Researcher: The target is the transcriptional regulatory protein BtsR, from Bacteroidota.

Target sequence: MSTLSAVIVDDEQHCRDALSGLLQRKHPEIELLGMATNVPEGIALLSKVKPKVLFLDIEMGKQTGFDLLQAIGPDRPHVIFTTAHEGYAVKAIRFSALDYLLKPVDAEELASAIGKVRQEERTPQSPDQFMALLKNLTRPSGAEKRIALPVADGLEMVDVDDIMYCESDSNYTVVHQKDKKRLVISRTLKEFEDMLDPTQFVRVHHSYLINVKHVKKYIRGEGGEVIMTDGTNVAVSRRKKQELMDSLAKL

Starting minibinder: SREELRRVLRRLLRELKRRGVNDLASPIVYSFLRFVLGEYQRANGESGEPFTREEYERIAREV

Structure prediction before any mutation:
Amino acid sequence: MSTLSAVIVDDEQHCRDALSGLLQRKHPEIELLGMATNVPEGIALLSKVKPKVLFLDIEMGKQTGFDLLQAIGPDRPHVIFTTAHEGYAVKAIRFSALDYLLKPVDAEELASAIGKVRQEERTPQSPDQFMALLKNLTRPSGAEKRIALPVADGLEMVDVDDIMYCESDSNYTVVHQKDKKRLVISRTLKEFEDMLDPTQFVRVHHSYLINVKHVKKYIRGEGGEVIMTDGTNVAVSRRKKQELMDSLAKL
Amino acid sequence: SREELRRVLRRLLRELKRRGVNDLASPIVYSFLRFVLGEYQRANGESGEPFTREEYERIAREV
């Protein structure tokens, strides 16, 4: 099992101690090369040690982890953000396919994040997914939207409008496309829900996220069922029925 | 161009707002978008600050 060199940049001693302690106890595969307490110290340390992984606090007083990333440029380690904040930047971070951990750092979430880094190490360095997002957002009104999804041999560009529905498979999501095409993506269904447009994609069941543009028919019941344009039948949980009805009413 | 960057920034801010990011004045959102647009510039062979704080705040208020 190969080791992964890492650096921690976080302005709070308690946060540095907690994360380094978890790494020491639970992750012998991580070699911690150093810690820094602010953006300037982090930049200097990274120029010196060149780690494979950077655990990076988002908010460090007057500066942020993004300020550090801008300063060090594109030749950077794999970044795992740590944050005490929910909501505001979380969707933006997920939108860019950047990894993050909510403080206080949970041991299982840390293990999952490290596992992702090891999986990506065995494949070519992932292209920057936020560039695909930027291209989608800068296209003229009415242009097709495309997203980049990580697959075993790289990235697969997928037209969002071709996605029929997404299905949960443990820690993976099966993306079902038009013409019965499917992809297995190492992202959870919740990550897909957060990444995709909520006016177009609705979580109708703990196992299903559907594209409302491809709904053919809704069959009434306690939660009911949706028939997709390809004939697929998807159960709707009772708790999700109203959210689906609201989305369908908006068209 | 500078006008293109402003259009991209406006579109990103609208998209973030639509996805539930309500505090566009947040230093976190500001620095995130500064980073993202910096990467956009670099991909197009450009460099420099993608926008000033004043430009950002003006456009954020407009969306």
């Amino acid at each position: 099992m190969s080791t992964l060199s890492a650096v921690i940049v976080d302005d709070e001693q308690h946060c540095r101690d907690a994360l380094s302690g978890l790494l020491q106890r639970k992750h012998p595969e991580i070699e911690l090369l150093g810690m820094a307490t602010n953006v300037p110290e982090g930049i200097a340390l990274l120029s010196k040690v060149k780690p494979k992984v950077l655990f990076l606090d988002i908010e460090m007083g007057k500066q942020t982890g993004f300020d550090l990333l801008q300063a060090i440029g594109p030749d950077r380690p794999h970044v795992i953000f740590t944050t005490a904040h929910e909501g505001y930047a979380v969707k933006a971070i997920r939108f860019s396919a950047l990894d993050y951990l909510l403080k206080p750092v949970d041991a299982e979430e840390l293990a999952s994040a490290i596992g992702k880094v090891r999986q990506e190490e065995r494949t070519p360095q992932s292209p920057d997914q936020f560039m695909a997002l930027l291209k989608n957002l800068t296209r003229p009104s009415g242009a097709e939207k495309r997203i980049a999804l990580p697959v075993a041999d790289g990235l697969e560009m997928v037209d969002v409008d071709d996605i029929m529905y997404c299905e949960s498979d443990s820690n993976y999501t099966v993306v079902h496309q038009k013409d019965k095409k499917r992809l297995v993506i190492s992202r959870t269904l919740k990550e897909f829900e957060d990444m995709l447009d909520p006016t177009q994609f609705v979580r109708v069941h703990h196992s299903y996220l559907i594209n409302v543009k491809h709904v053919k028919k809704y069959i009434r019941g306690e939660g009911g069922e949706v028939i997709m344009t390809d004939g697929t039948n998807v159960a709707v949980s009772r708790r999700k029925k109203q959210e689906l009805m609201d989305s369908l009413a908006k068209l | 161009s500078r006008e293109e960057l402003r259009r991209v920034l406006r579109r990103l801010l609208r998209e973030l707002k639509r996805r539930g990011v309500n505090d566009l004045a947040s230093p976190i959102v500001y620095s995130f978008l500064r980073f993202v647009l910096g990467e956009y510039q670099r991909a197009n062979g450009e460099s420099g600050e993608p926008f000033t704080r004043e430009e950002y705040e003006r456009i954020a208020r407009e969306v």

Modeller: Every structure and outcome here is a computed prediction, and none is a measurement.

Researcher: Take E15Q/D23W/V36F/E39R. In the binder, Glu15 touches target Leu137, Asp23 touches Tyr88, Val36 meets Phe130 and Leu134, and Glu39 meets Phe130 and forms a salt bridge with Arg76.

Modeller: This mutant is far less likely to bind, by the model, and has no reliable pose. Placing a positive charge beside target Arg76 may contribute, but no substitution is isolated.

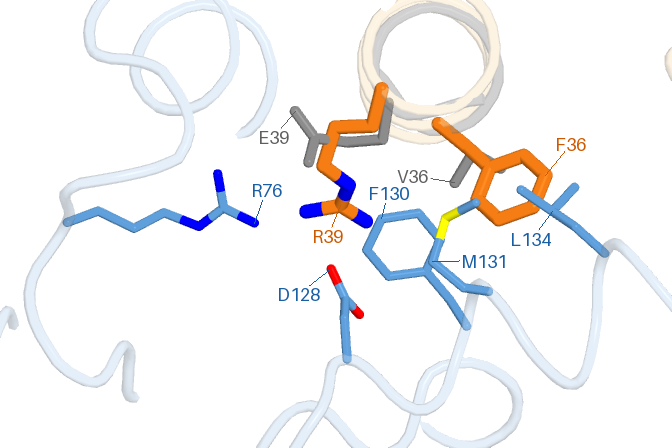
V36F/E39R overlaid on the earlier pose near target Arg76, Phe130 and Leu134, with old side chains gray, new ones orange and target residues blue. Dashes in these pictures mark polar contacts in a single prediction; a bond that most other predictions lack is treated as absent in the text.

Researcher: What about F35L? The binder's Phe35, in helix 2, sits against target Phe66, Leu69, Gln70, Arg76 and Phe130.

Modeller: Predicted affinity is essentially unchanged, so Phe35 stays. Leucine keeps Leu69, Gln70 and Phe130, though binder Arg34 loses its hydrogen bond to Gln70. A smaller hydrophobic group apparently suffices.

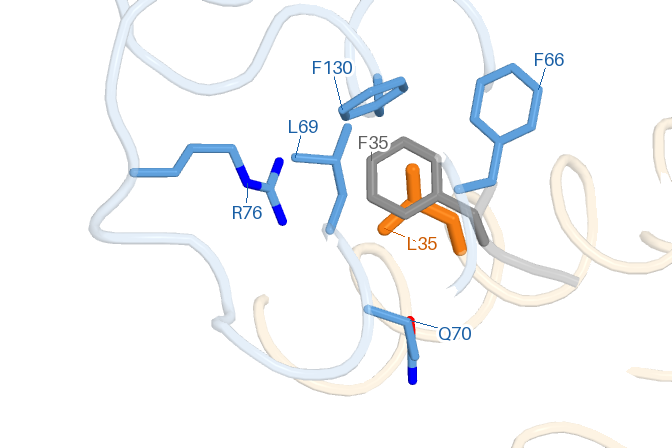
F35L with target Phe66, Leu69, Gln70, Arg76 and Phe130.

Researcher: And V36H, replacing the helix 2 valine against target Phe130 and Leu134?

Modeller: It is expected to hurt, and is dropped. Histidine keeps only Phe130, and the binder shifts. A bulkier, polar ring probably suits this greasy surface poorly.

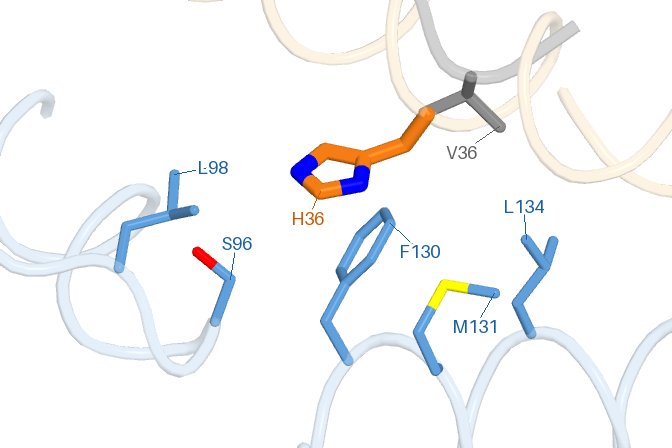
V36H near target Phe130, Met131 and Leu134.

Researcher: F35W enlarges the ring lying among target Phe66, Leu69, Gln70, Arg76 and Phe130.

Modeller: It performs about equally in silico and is not kept. Tryptophan gives up Arg76 and Phe130 but reaches Leu98, suggesting that this pocket accepts hydrophobic groups of different sizes.

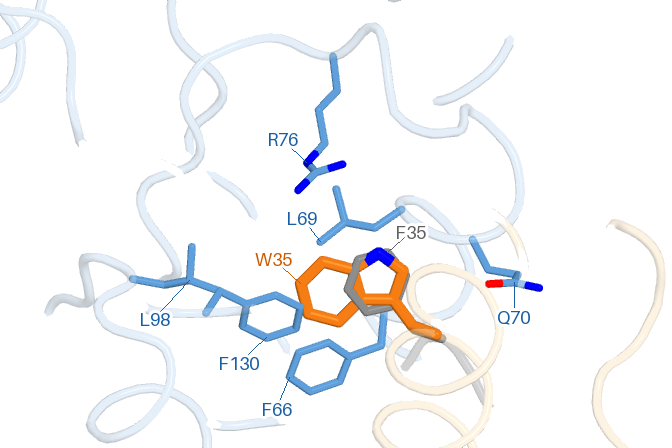
F35W with target Phe66, Leu69, Gln70 and Leu98.

Researcher: What does P27L do? That proline, early in helix 2, only grazes target Thr64.

Modeller: It is predicted to improve binding and joins the best design so far. Leucine rests against target Lys62 and Thr64, probably covering nonpolar parts of their side chains that proline cannot reach.

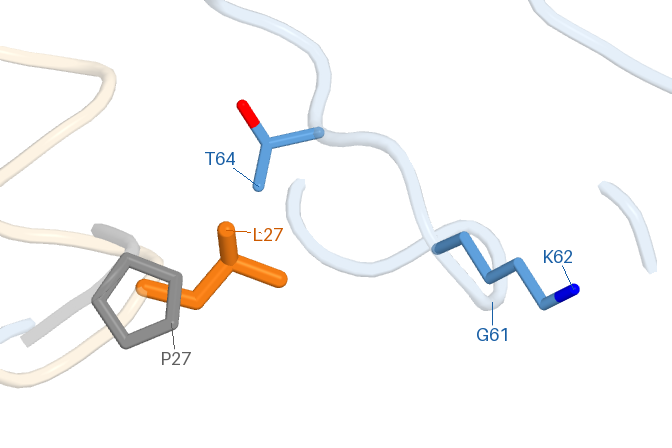
P27L beside target Gly61, Lys62 and Thr64.

Researcher: F35Y adds a hydroxyl to the ring contacting target Phe66, Leu69, Gln70, Arg76 and Phe130.

Modeller: Predicted affinity decreases, so phenylalanine remains. Tyrosine hydrogen-bonds to Arg76, but binder Val36 loses target Phe130 and Leu134. Since leucine and tryptophan are tolerated, the hydroxyl's polarity or placement seems a likelier problem than size.

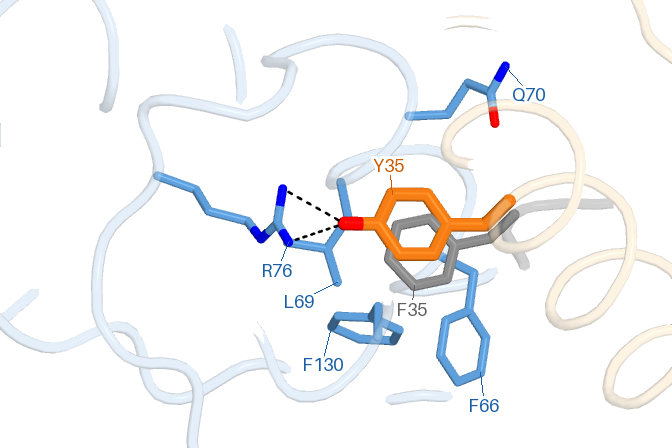
F35Y with target Phe66, Leu69, Gln70, Arg76 and Phe130.

Researcher: Consider R18M/F32Y/F35Y/V36E. Binder Arg18 touches target Pro198, Phe32 meets Phe66, Ser96 and Phe130, Phe35 fills its pocket, and Val36 meets Phe130 and Leu134.

Modeller: The mutant badly underperforms in silico, with no dependable placement. Adding hydroxyls and a charge to a hydrophobic face plausibly costs too much lost hydration, though the blame cannot be divided.

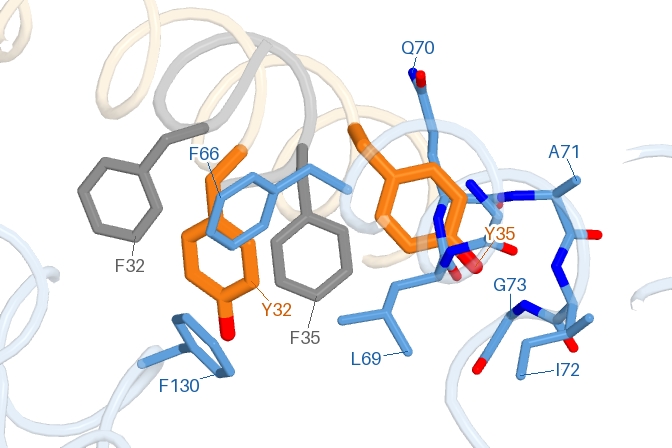
F32Y/F35Y overlaid on the earlier pose near target Phe66, Leu69, Gln70 and Phe130.

Researcher: How about R11N? Arg11, in binder helix 1, lies along target Leu137 and Thr138 and hydrogen-bonds to the backbone from Leu137 to Arg139.

Modeller: Predicted binding holds about steady, and arginine stays. Asparagine merely brushes Leu137, so those hydrogen bonds may add little over bonds to water.

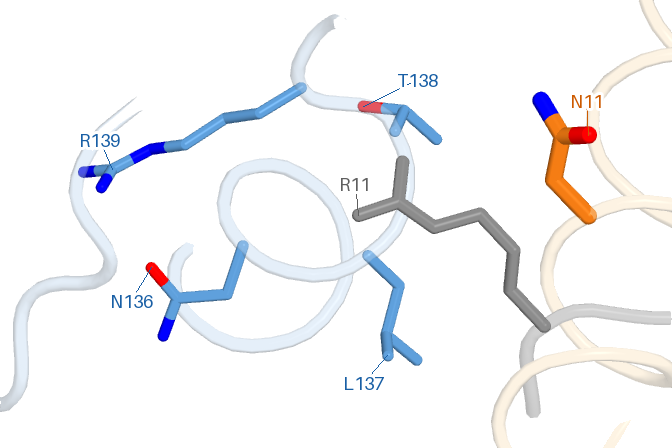
R11N beside target Leu137, Thr138 and Arg139.

Researcher: In R19L/I28V/S31H/F35Y, the binder's original Arg19 contacts target Phe95 and the Asp194 backbone. Ile28 meets Ile58, Glu59 and Ala89, Ser31 hydrogen-bonds to Thr64, and Phe35 occupies the Phe66 pocket.

Modeller: Together they are predicted to impair binding severely, leaving the pose uncertain. Tyr35 is already unfavorable alone, and histidine may crowd target Thr64, but neither is established as the cause.

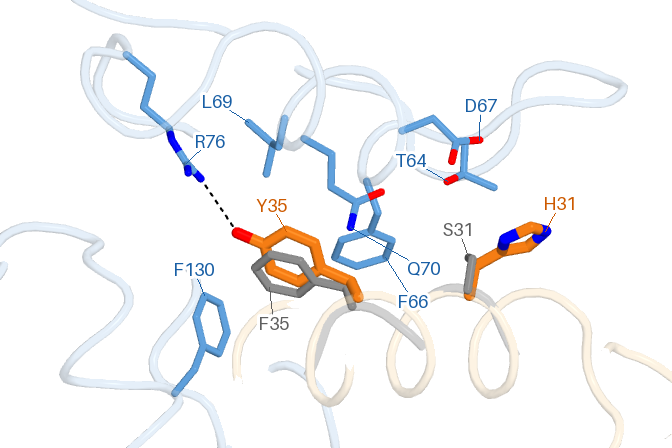
F35Y/S31H overlaid on the earlier pose near target Thr64, Phe66 and Gln70.

Researcher: E15N shortens the helix 1 glutamate touching target Leu137.

Modeller: It is expected to make little difference and is not adopted. Asparagine has no consistent target contact, suggesting that the glutamate contributes little.

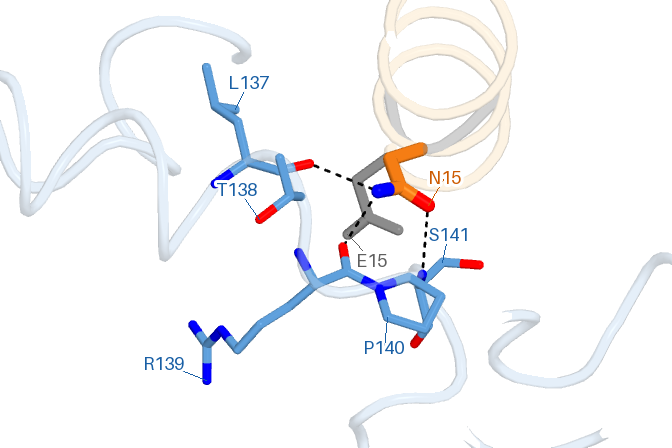
E15N near target Leu137 to Ser141, with the old binder overlaid on the new pose.

Researcher: And E39F, at the helix 2 glutamate paired with target Arg76?

Modeller: Predicted affinity falls sharply, so it is discarded. Phenylalanine touches target Arg76, Phe130 and Leu134, but this packing apparently cannot replace the salt bridge.

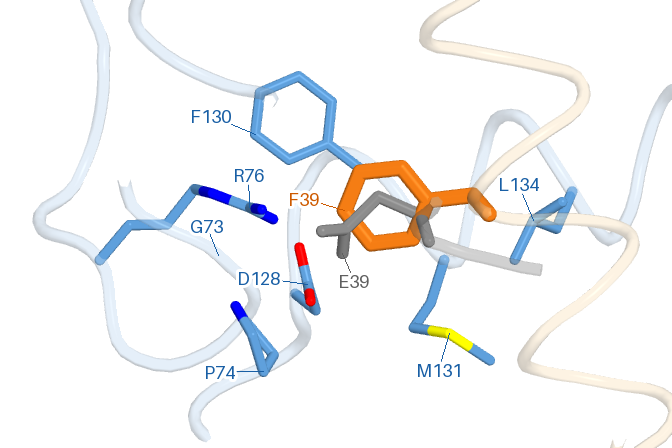
E39F with target Arg76, Phe130 and Leu134.

Researcher: What of R11I/E15R/V21D/V36S? Binder Arg11 bonds to the target backbone around Thr138, Glu15 touches Leu137, loop residue Val21 skims Tyr88 and Ala92, and Val36 meets Phe130 and Leu134.

Modeller: By the model, binding becomes much less likely, and no trustworthy pose emerges. Positions 11 and 15 each tolerate asparagine, which casts some suspicion on making the valines polar, without settling it.

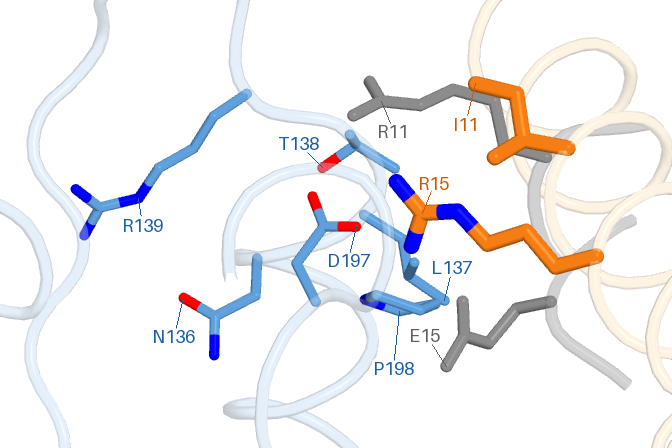
E15R/R11I overlaid on the earlier pose near target Leu137, Arg139 and Asp197.

Researcher: L33A trims a helix 2 leucine with no consistent target contact.

Modeller: Predicted affinity increases, and Ala33 enters the best design so far. Alanine makes no steady contact either. Binder Tyr40 gains target Thr138 while Val8 and Arg11 lose packing there, and Val36 loses Leu134. These contacts do not explain the gain.

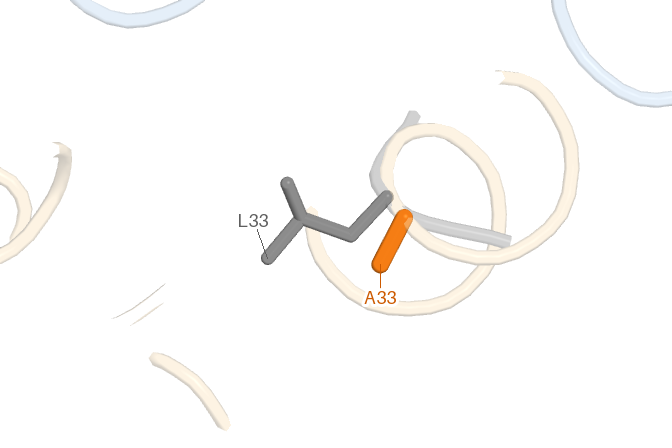
L33A, with no target residue close enough to draw.

Researcher: What about R42W? Arg42, in binder helix 2, touches target Pro74 and sits near the like charge of Arg76.

Modeller: It is expected to hurt greatly and is set aside. Tryptophan still touches Pro74, but the binder moves: its Leu16 loses target Ala92, and its Arg18 loses a salt bridge to Asp197. That displacement may outweigh any relief of repulsion.

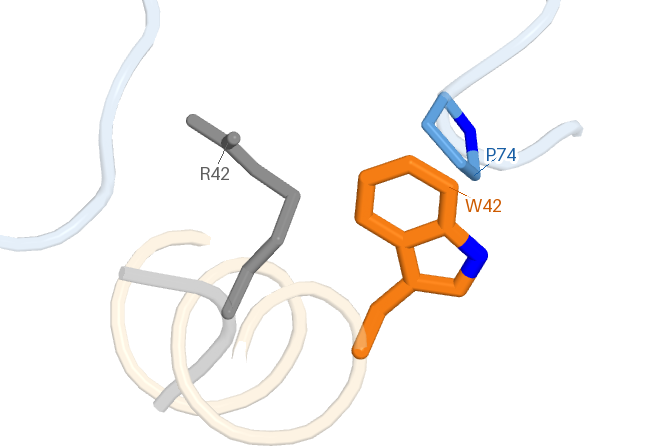
R42W beside target Pro74, with the old binder overlaid on the new pose.

Researcher: Take V21I/L27R/V29L/F35Q. Binder Val21 meets target Tyr88 and Lys91, Leu27 meets Lys62 and Thr64, Val29 touches Tyr88, and Phe35 fills the Phe66 pocket.

Modeller: This mutant underperforms heavily in silico, without a credible pose. Arginine near target Lys62 and glutamine in a hydrophobic pocket are both plausible, unseparated causes.

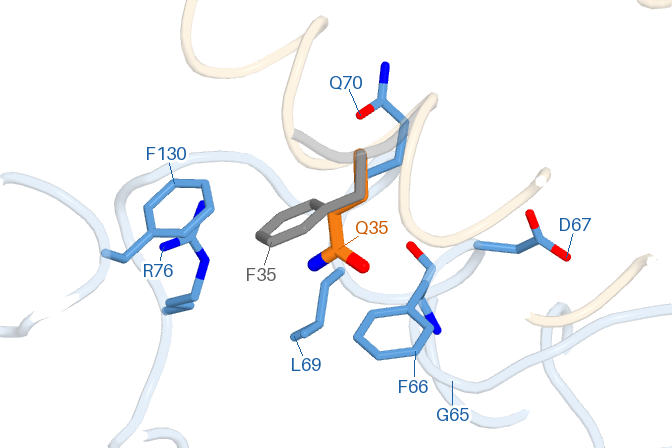
F35Q overlaid on the earlier pose near target Phe66, Leu69 and Phe130.

Researcher: E39A removes the carboxylate paired with target Arg76.

Modeller: That is predicted to impair binding greatly, so Glu39 stays. Alanine touches only target Phe130. Small and large nonpolar replacements both fare poorly, pointing to the charge as what matters.

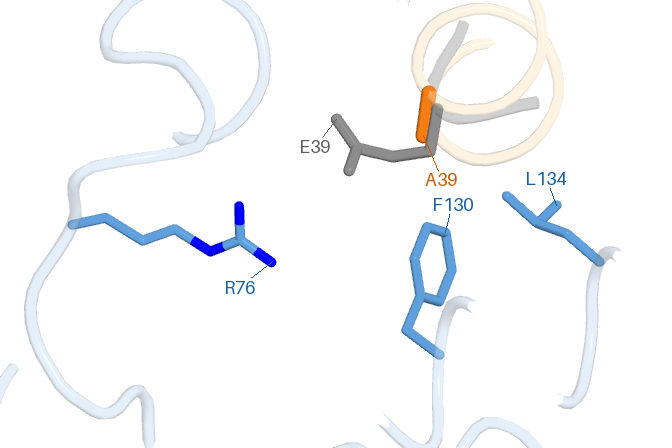
E39A with target Arg76, Phe130 and Leu134.

Researcher: And L12M/E15W/D23S/F35Y? Binder Leu12 touches target Leu137, Glu15 now pairs with Lys145, Asp23 touches Tyr88, and Phe35 sits by Phe66.

Modeller: Predicted affinity drops steeply, and none is kept. Trp15 reaches target Phe95 and Tyr35 bonds to Arg76, but Met12 scarcely reaches Leu137 and Ser23 leaves Tyr88. Those losses may compound the cost of tyrosine.

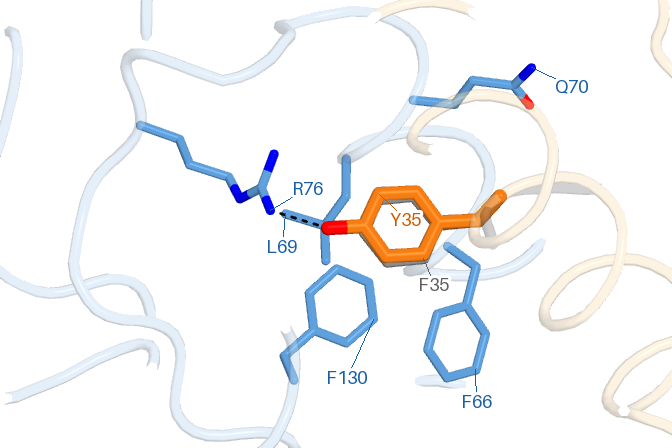
F35Y among target Phe66, Leu69, Gln70, Arg76 and Phe130.

Researcher: Consider S26D/I28V/G38A/R42W. Binder loop residue Ser26 touches target Tyr88, Ile28 meets Ile58, Glu59 and Ala89, Gly38 grazes Gln70, and Arg42 touches Pro74 near Arg76.

Modeller: The mutant outperforms the best design so far in silico, and all the substitutions are kept. Asp26 retains target Tyr88, Val28 adds Phe66, Ala38 rests on Gln70, and Trp42 spreads over Gln70, Gly73 and Pro74. Alanine also favors helices more than glycine does. R42W alone is strongly unfavorable, so its effect seems to depend on its companions, and none can take sole credit.

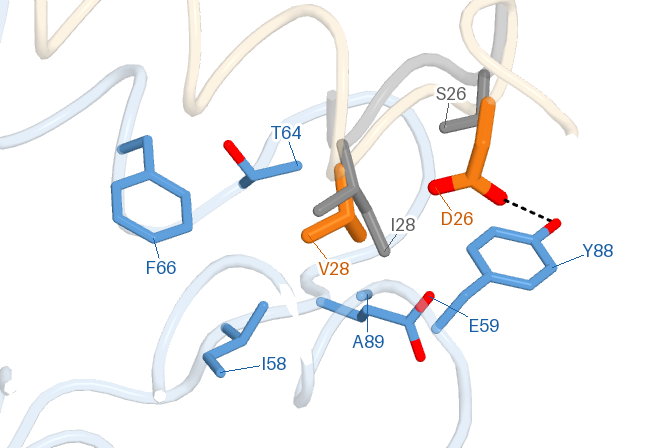
I28V/S26D with target Ile58, Glu59, Phe66, Tyr88 and Ala89.

Researcher: Which design comes out best overall?

Modeller: That one, carrying S26D/P27L/I28V/L33A/G38A/R42W. It has a confidently modelled interface and is far more likely to bind than the start, by the model.

Final sequence: SREELRRVLRRLLRELKRRGVNDLADLVVYSFARFVLAEYQWANGESGEPFTREEYERIAREV

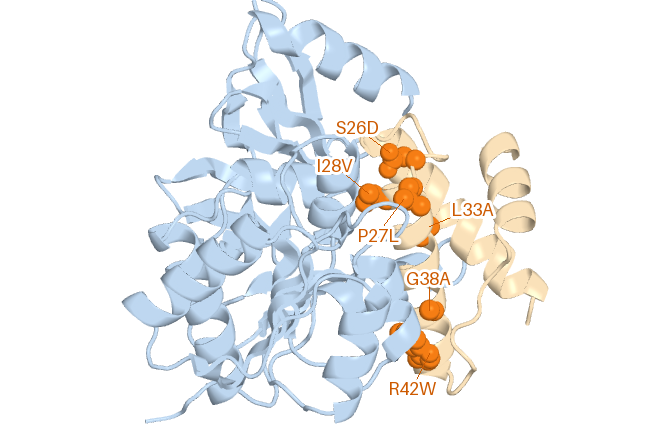
The final complex, with the target pale blue, the binder pale orange and side chains differing from the start as orange spheres.

Researcher: So what does this target want from a binder?

Modeller: The predictions favor a hydrophobic face on helix 2, with binder Val28, Phe32 and Phe35 around target Phe66, and a compact Val36 against Phe130. Position 35 also accepts leucine or tryptophan. Beside that face, they favor the negative charge of Glu39 against target Arg76, and leucine at 27 over Lys62 and Thr64. Alanine is preferred at 33 for unclear reasons, while Trp42 is supported only alongside Asp26, Val28 and Ala38.

Binder Ser31 bonds to target Thr64, Arg19 to the backbone around Met195, and Asp23 to Tyr88, though none is varied alone. Binder positions 11 and 15 appear more forgiving. The predictions argue against removing the charge at 39, placing tyrosine at 35 or histidine at 36, and adding several polar groups to the hydrophobic face.